# Reshaping a nanobody's interface with a Roadblock/LAMTOR2 domain protein

The target, a Roadblock/LAMTOR2 domain-containing protein from Flavobacteriales: MVDLNILVAETGADSGLIFSIDGILIESYNLEYDGNVAAMIGMILKMSLELSEDLNKGDLKQLMIKNCDGIVVANKDHNDNCIALLSKDLSKMGLLLRKMDTIFNN

The starting nanobody: QVQLQESGGGLVQAGGSLRLSCAASGITISGNILAWYRQTPGKQRERIAIINPEGYALYVDSVKGRFTISRDDAKNTMYLQMNSLIPEDTAVYYCNLRYKEGTKYEDFWGRGTQVTVSS

Computed backbone of the complex, before any changes:
Amino acid sequence: MVDLNILVAETGADSGLIFSIDGILIESYNLEYDGNVAAMIGMILKMSLELSEDLNKGDLKQLMIKNCDGIVVANKDHNDNCIALLSKDLSKMGLLLRKMDTIFNN
Amino acid sequence: QVQLQESGGGLVQAGGSLRLSCAASGITISGNILAWYRQTPGKQRERIAIINPEGYALYVDSVKGRFTISRDDAKNTMYLQMNSLIPEDTAVYYCNLRYKEGTKYEDFWGRGTQVTVSS
């Protein structure tokens, strides 16, 4: 399992967390209210998974939330272990998406 | 002075089991994130298991189902139960305590214990 401190440094994200899809926080980096964030992203991932299944698009792999002043990228593996990275720098969107795909496609 | 001390390493035949212990002094493990790392020669240290303060654990795929991380906050000790060992598990194993202060972490490391799995 990737070390979250290394992942944040390599991507230039501001914050990150490791959690279960049920919203159980395992580890966070530089993130206030980390337990609440884990719970909220877990719920969003579950709803996204249900939508993907209902639309017959297969298992959910990656979710991105693009906002005016920030981005959240969250990936899950087949075992519903999740990593999310947060950045207020939208220019890092491509790097975040690519790095998270690489970690979860191994 | 914070100290983490691993024990329980050694030589074991493939298919065998070992239980590693990590005793902490100078800091409580309670409320902190705990992990086991391992390092093989020529490779970087890899985090193989992590456990949160409430006892929820995650593992890398290569050890999932064979290894179990656990914590005993009353004894200020964490463990790694290693079953169905294979030669690829040969490494120096390190315990880690990640202390959270605000939004930042500080890492404390043990000195490591050698695990050697013979074929």

The site centred on the target's strand residues I24 to Y29 and its N-terminus, M1 to N5. The binder's CDR2 covered hydrophobic target residues M1, I24 and I26, while its R47, R98 and K100 formed salt bridges with the target's acidic D3, E27 and D34. Numbering runs sequentially along each chain, without an antibody scheme.

All structures and shifts in binding here were computed, not measured. Each variant was built on the working design, the best so far, and its changes were kept only if predicted binding improved.

## The CDR3 contacts and the CDR2 patch

R98T + D107T replaced an arginine that bridged target D3 and E27 and an aspartate that grazed target N5. The pair was predicted to diminish binding sharply, and no reliable bound structure emerged. Threonine cannot form those salt bridges, a likely cause, although the two changes were not separated.

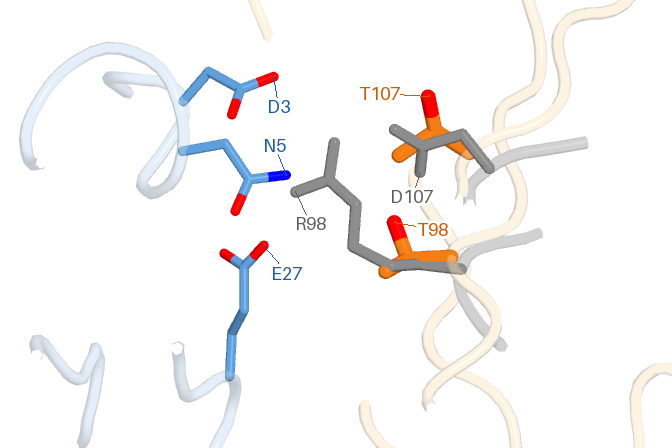
R98T + D107T beside target D3, N5 and E27, with old side chains gray, new ones orange and target residues blue. Each close-up shows one of several predicted models, with close polar atoms joined by dashes; a bond that most other predictions lack is treated as absent in the text.

In Y56N + Y105P, the first tyrosine had rested on target S20, I24 and I26, and the second on target Y29. Predicted binding was essentially unchanged. N56 reached only target I24, P105 still met target Y29, and binder D61 gained hydrogen bonds to target H78 and N79. Binder D107 also lay near the like-charged target D3, so gains and losses may have cancelled.

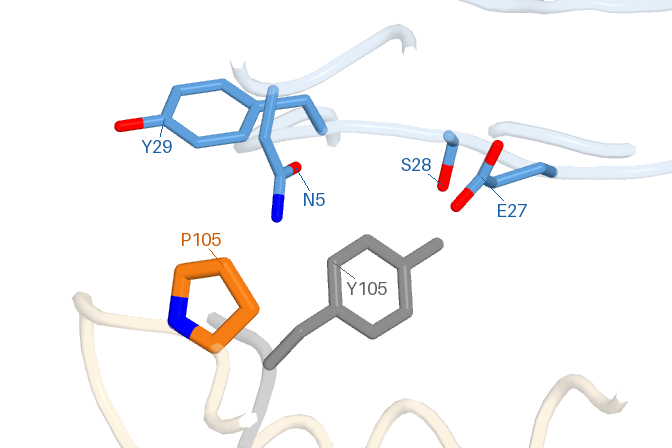
Y105P with target N5, E27, S28 and Y29.

Y56N + L58T altered the same Y56 along with a leucine lying against target M1, I26 and N81. This was predicted to diminish binding. T58 kept those neighbours, hydrogen-bonding to N81, but N56 again touched only target I24, and binder D61 approached the acidic target D77. Smaller polar side chains probably covered the hydrophobic patch less well.

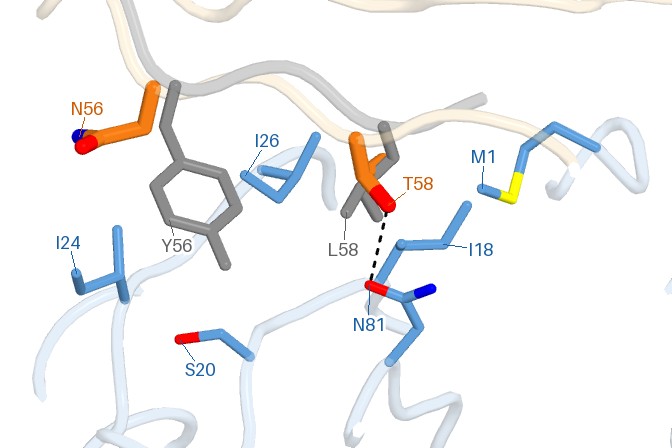
Y56N + L58T among target M1, I18, S20, I24, I26 and N81.

Y56L + R98Y exchanged the ring on that patch and the arginine paired with target D3 and E27. Modelled binding diminished greatly, and the binder could not be placed with confidence. A neutral tyrosine would leave the two acids without R98's charge, though the leucine may also have contributed.

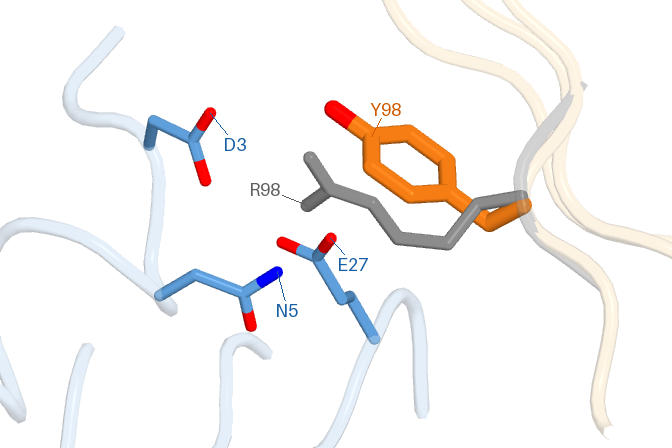
R98Y, with the variant overlaid on the earlier design's pose, near target D3, N5 and E27.

Y56L + Y105L put leucines in place of the tyrosines over the target's I24 patch and Y29. The variant was predicted to diminish binding severely. With no trustworthy complex, contacts could not explain why, but hydrophobicity alone was apparently insufficient at one or both positions.

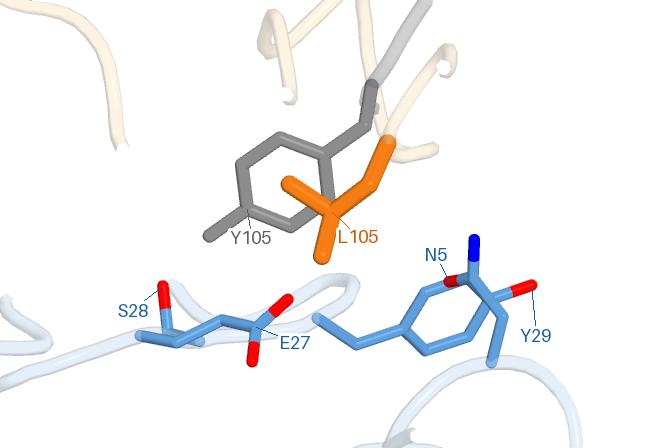
Y105L alongside target N5, E27, S28 and Y29.

I33V + Y105G shortened a CDR1 isoleucine touching target E27 and removed the ring against target Y29. Together they were predicted to boost binding, and this became the working design. V33 only brushed target I26 and E27, while the G105 backbone hydrogen-bonded to target N5. Further hydrogen bonds joined the binder's Y59 backbone to target N81 and binder D61 to target H78 and N79. Shedding bulk may have let the binder settle more favourably.

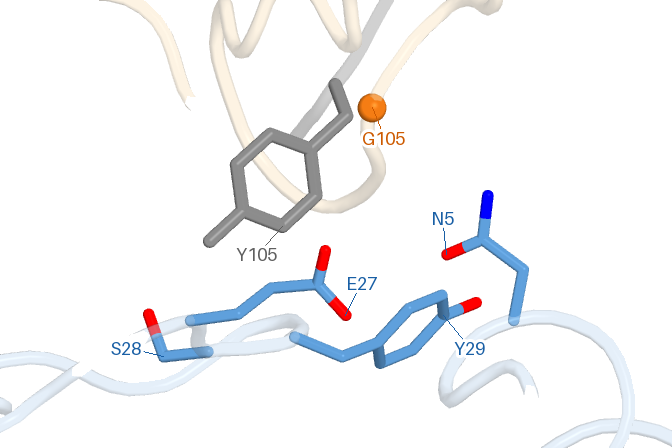
Y105G near target N5, E27, S28 and Y29.

## Around target I26 and N5

I50W + Y59T changed an isoleucine nestled against target M1, I26 and E27 and the tyrosine whose backbone bonded to target N81. Binding was predicted to diminish steeply, with no dependable docking. Tryptophan was plausibly too large for so central a position.

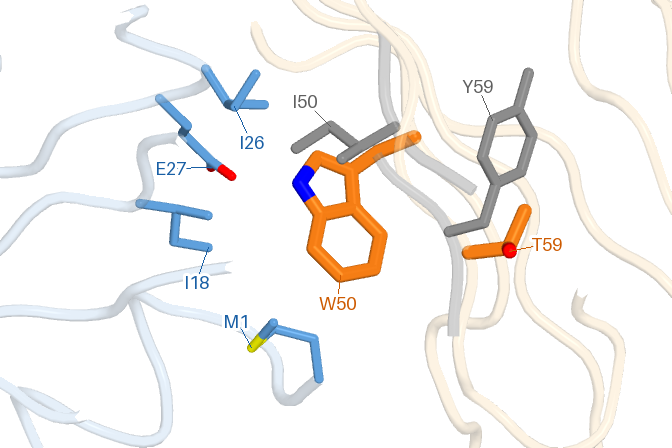
I50W + Y59T with target M1, I18, I26 and E27.

Y59M + G105N involved two residues that bonded through their backbones, to target N81 and N5 respectively. The result was a predicted boost in binding, and both were carried forward. N105 hydrogen-bonded to target N5, but M59 made no lasting contact, binder D61 lost its bonds to the target, and binder I50 left target M1. These contacts do not readily explain the gain.

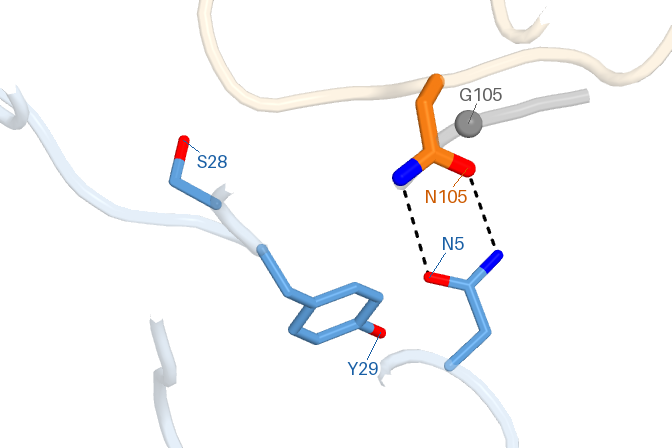
G105N beside target N5, S28 and Y29.

I50M + N52Y replaced the isoleucine on target I26 and E27 and an asparagine that touched I26 and hydrogen-bonded to the backbone of target L25. This was predicted to diminish binding greatly, leaving the bound arrangement uncertain. A short amide suits an exposed strand backbone, and tyrosine probably could not reproduce that geometry. Methionine's share remained unknown.

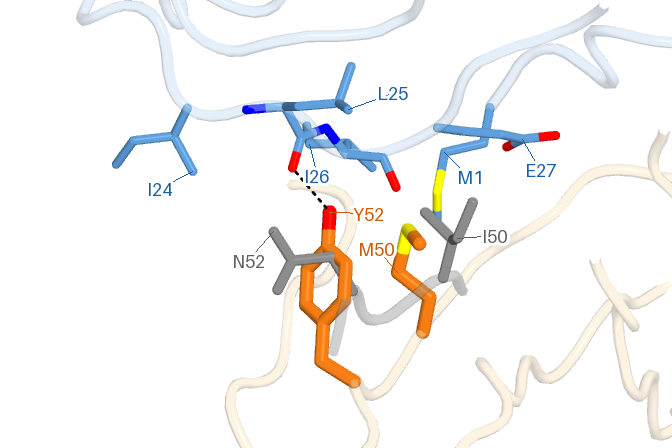
I50M + N52Y among target M1, I24, L25, I26 and E27.

## CDR3 beside target Y29 and N30

K104P + N105G swapped a lysine with no stable target contact and the asparagine bonded to target N5. The combination was predicted to boost binding, so the working design now carried V33, M59, P104 and G105. P104 lay against target Y29 and N30, and the G105 backbone bonded to target N5. Binder Y37 gained packing with target D3, as did binder R47 and I50 with target M1, although binder T103 lost its backbone pairing with target N30. A rigid proline beside a flexible glycine may have shaped the loop to fit.

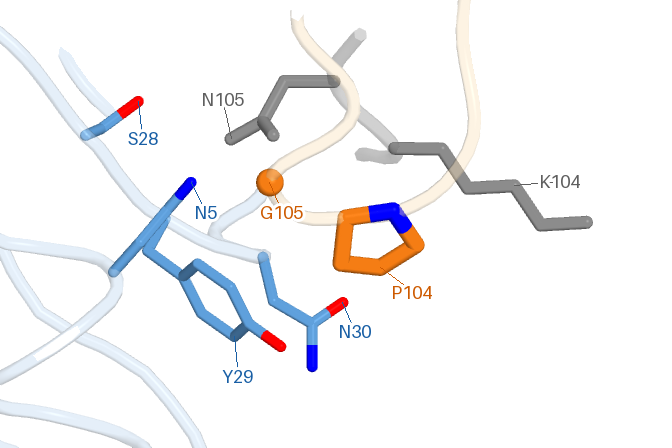
K104P + N105G with target N5, S28, Y29 and N30.

P104G + G105Q then changed that proline on target Y29 and N30 and the glycine bonded to target N5. Predicted binding diminished sharply. Q105 still bonded to N5, but G104 made no steady contact, and binder R47 and I50 lost their hold on target M1. A looser loop may have unsettled the wider interface.

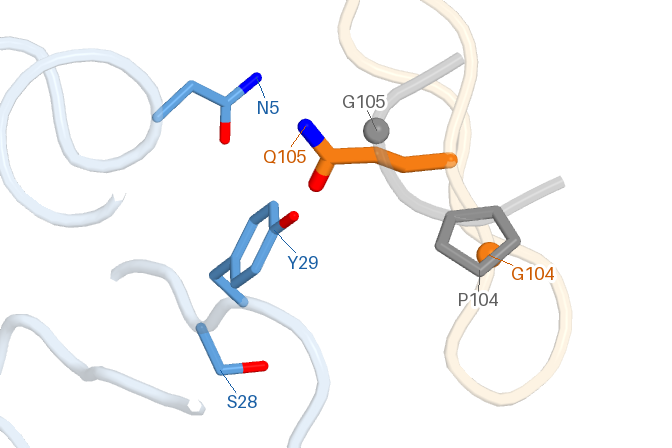
P104G + G105Q, with the old binder overlaid on the new pose, near target N5, S28 and Y29.

P104L + G105Y placed larger side chains at the same positions, facing target Y29, N30 and N5. They were predicted to diminish binding heavily. Y105 packed against target S28 and Y29 and bonded to the backbone at S28 and N30, yet L104 found no steady partner. Binder Y37, R47 and R98 all lost packing on the target's N-terminal residues, suggesting that the new contacts came at the expense of overall fit.

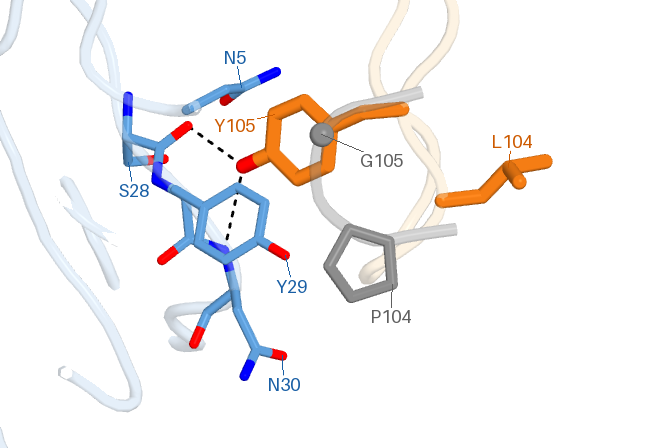
P104L + G105Y beside target N5, S28, Y29 and N30.

## The I24 patch and the acidic pair

Y56N + P104L replaced the ring on target I24 and I26 and the proline on target Y29 and N30. Computed binding diminished by a wide margin. N56 retained only target I24 and L104 only target N30, while binder G105 lost its bond to target N5. Reduced coverage in both loops was the likely cause.

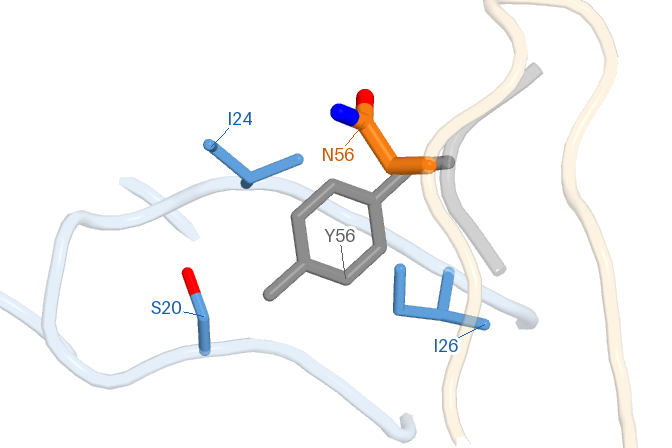
Y56N with target S20, I24 and I26.

Y56T + R98K changed that ring and the arginine that bridged target D3 and E27 and touched N5. The variant was predicted to diminish binding strongly. T56 scarcely reached target I24, and K98 hydrogen-bonded to target N81 in place of the salt bridges. Arginine's branched, charged head may be needed to span both acids, though this pair did not isolate its role.

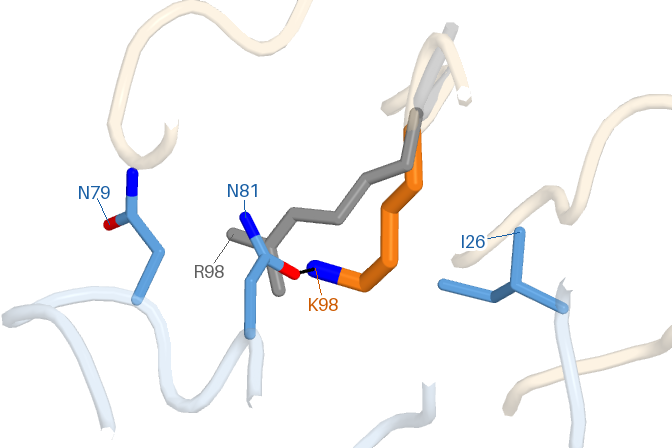
R98K, with the old binder overlaid on the new pose, near target I26, N79 and N81.

Y56H + D107A altered the tyrosine on target I24 and I26 and the aspartate skimming target N5. Binding was predicted to diminish. H56 touched only target I24, A107 had no stable contact, and binder R98 lost its packing on target N5. The smaller ring probably covered too little, and D107 may have helped position R98.

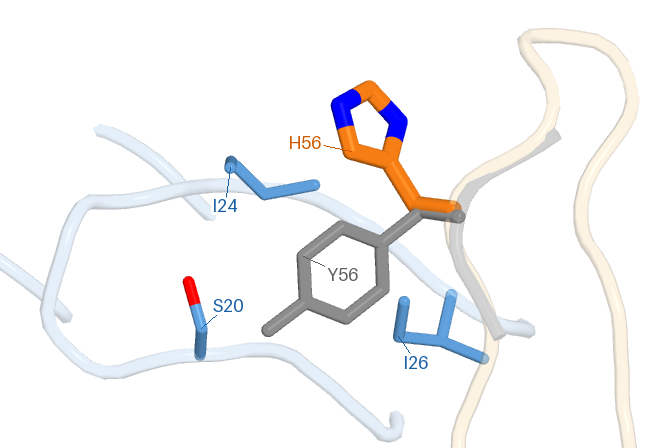
Y56H beside target S20, I24 and I26.

V33D + N52Y replaced the valine now resting on target E27 and the asparagine bonded to the target's L25 backbone. The pair was predicted to diminish binding drastically, and no credible complex formed. Repulsion from target E27, loss of the backbone bond, or both could account for this.

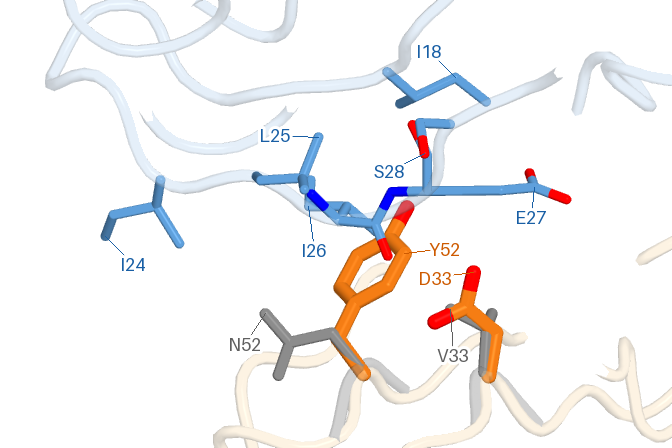
V33D + N52Y, with the variant overlaid on the earlier design's pose, among target I18, I24, L25, I26, E27 and S28.

## The whole interface

The best design carried I33V + Y59M + K104P + Y105G. Its interface was modelled with confidence, and it was predicted to bind far better than the start.

Its sequence: QVQLQESGGGLVQAGGSLRLSCAASGITISGNVLAWYRQTPGKQRERIAIINPEGYALMVDSVKGRFTISRDDAKNTMYLQMNSLIPEDTAVYYCNLRYKEGTPGEDFWGRGTQVTVSS

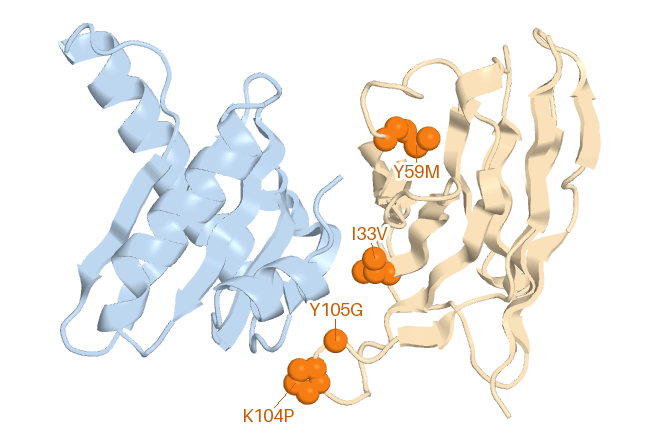
The final complex, with the target pale blue, the binder pale orange and side chains that differ from the start as orange spheres.

The predictions favoured positive charge opposite the target's acids: binder R98 across D3 and E27, R47 at E27 and K100 at D34. Binder R47 and Y37 also gripped the target's N-terminus, although neither they nor K100 were varied. Over target M1, I24 and I26, the preferred binder surface combined aliphatic I50 and L58 with aromatic Y56, while the short amide of N52 reached the strand backbone. In CDR3, the predictions favoured proline at 104 against target Y29 and N30, followed by a small residue able to hydrogen-bond to target N5.

Because changes came in pairs, each single-position lesson is an inference. With that caution, the predictions argued against replacing R98, shrinking Y56, adding bulk at binder positions 50 or 52, placing an acid at 33, or giving up the proline and glycine at 104 and 105.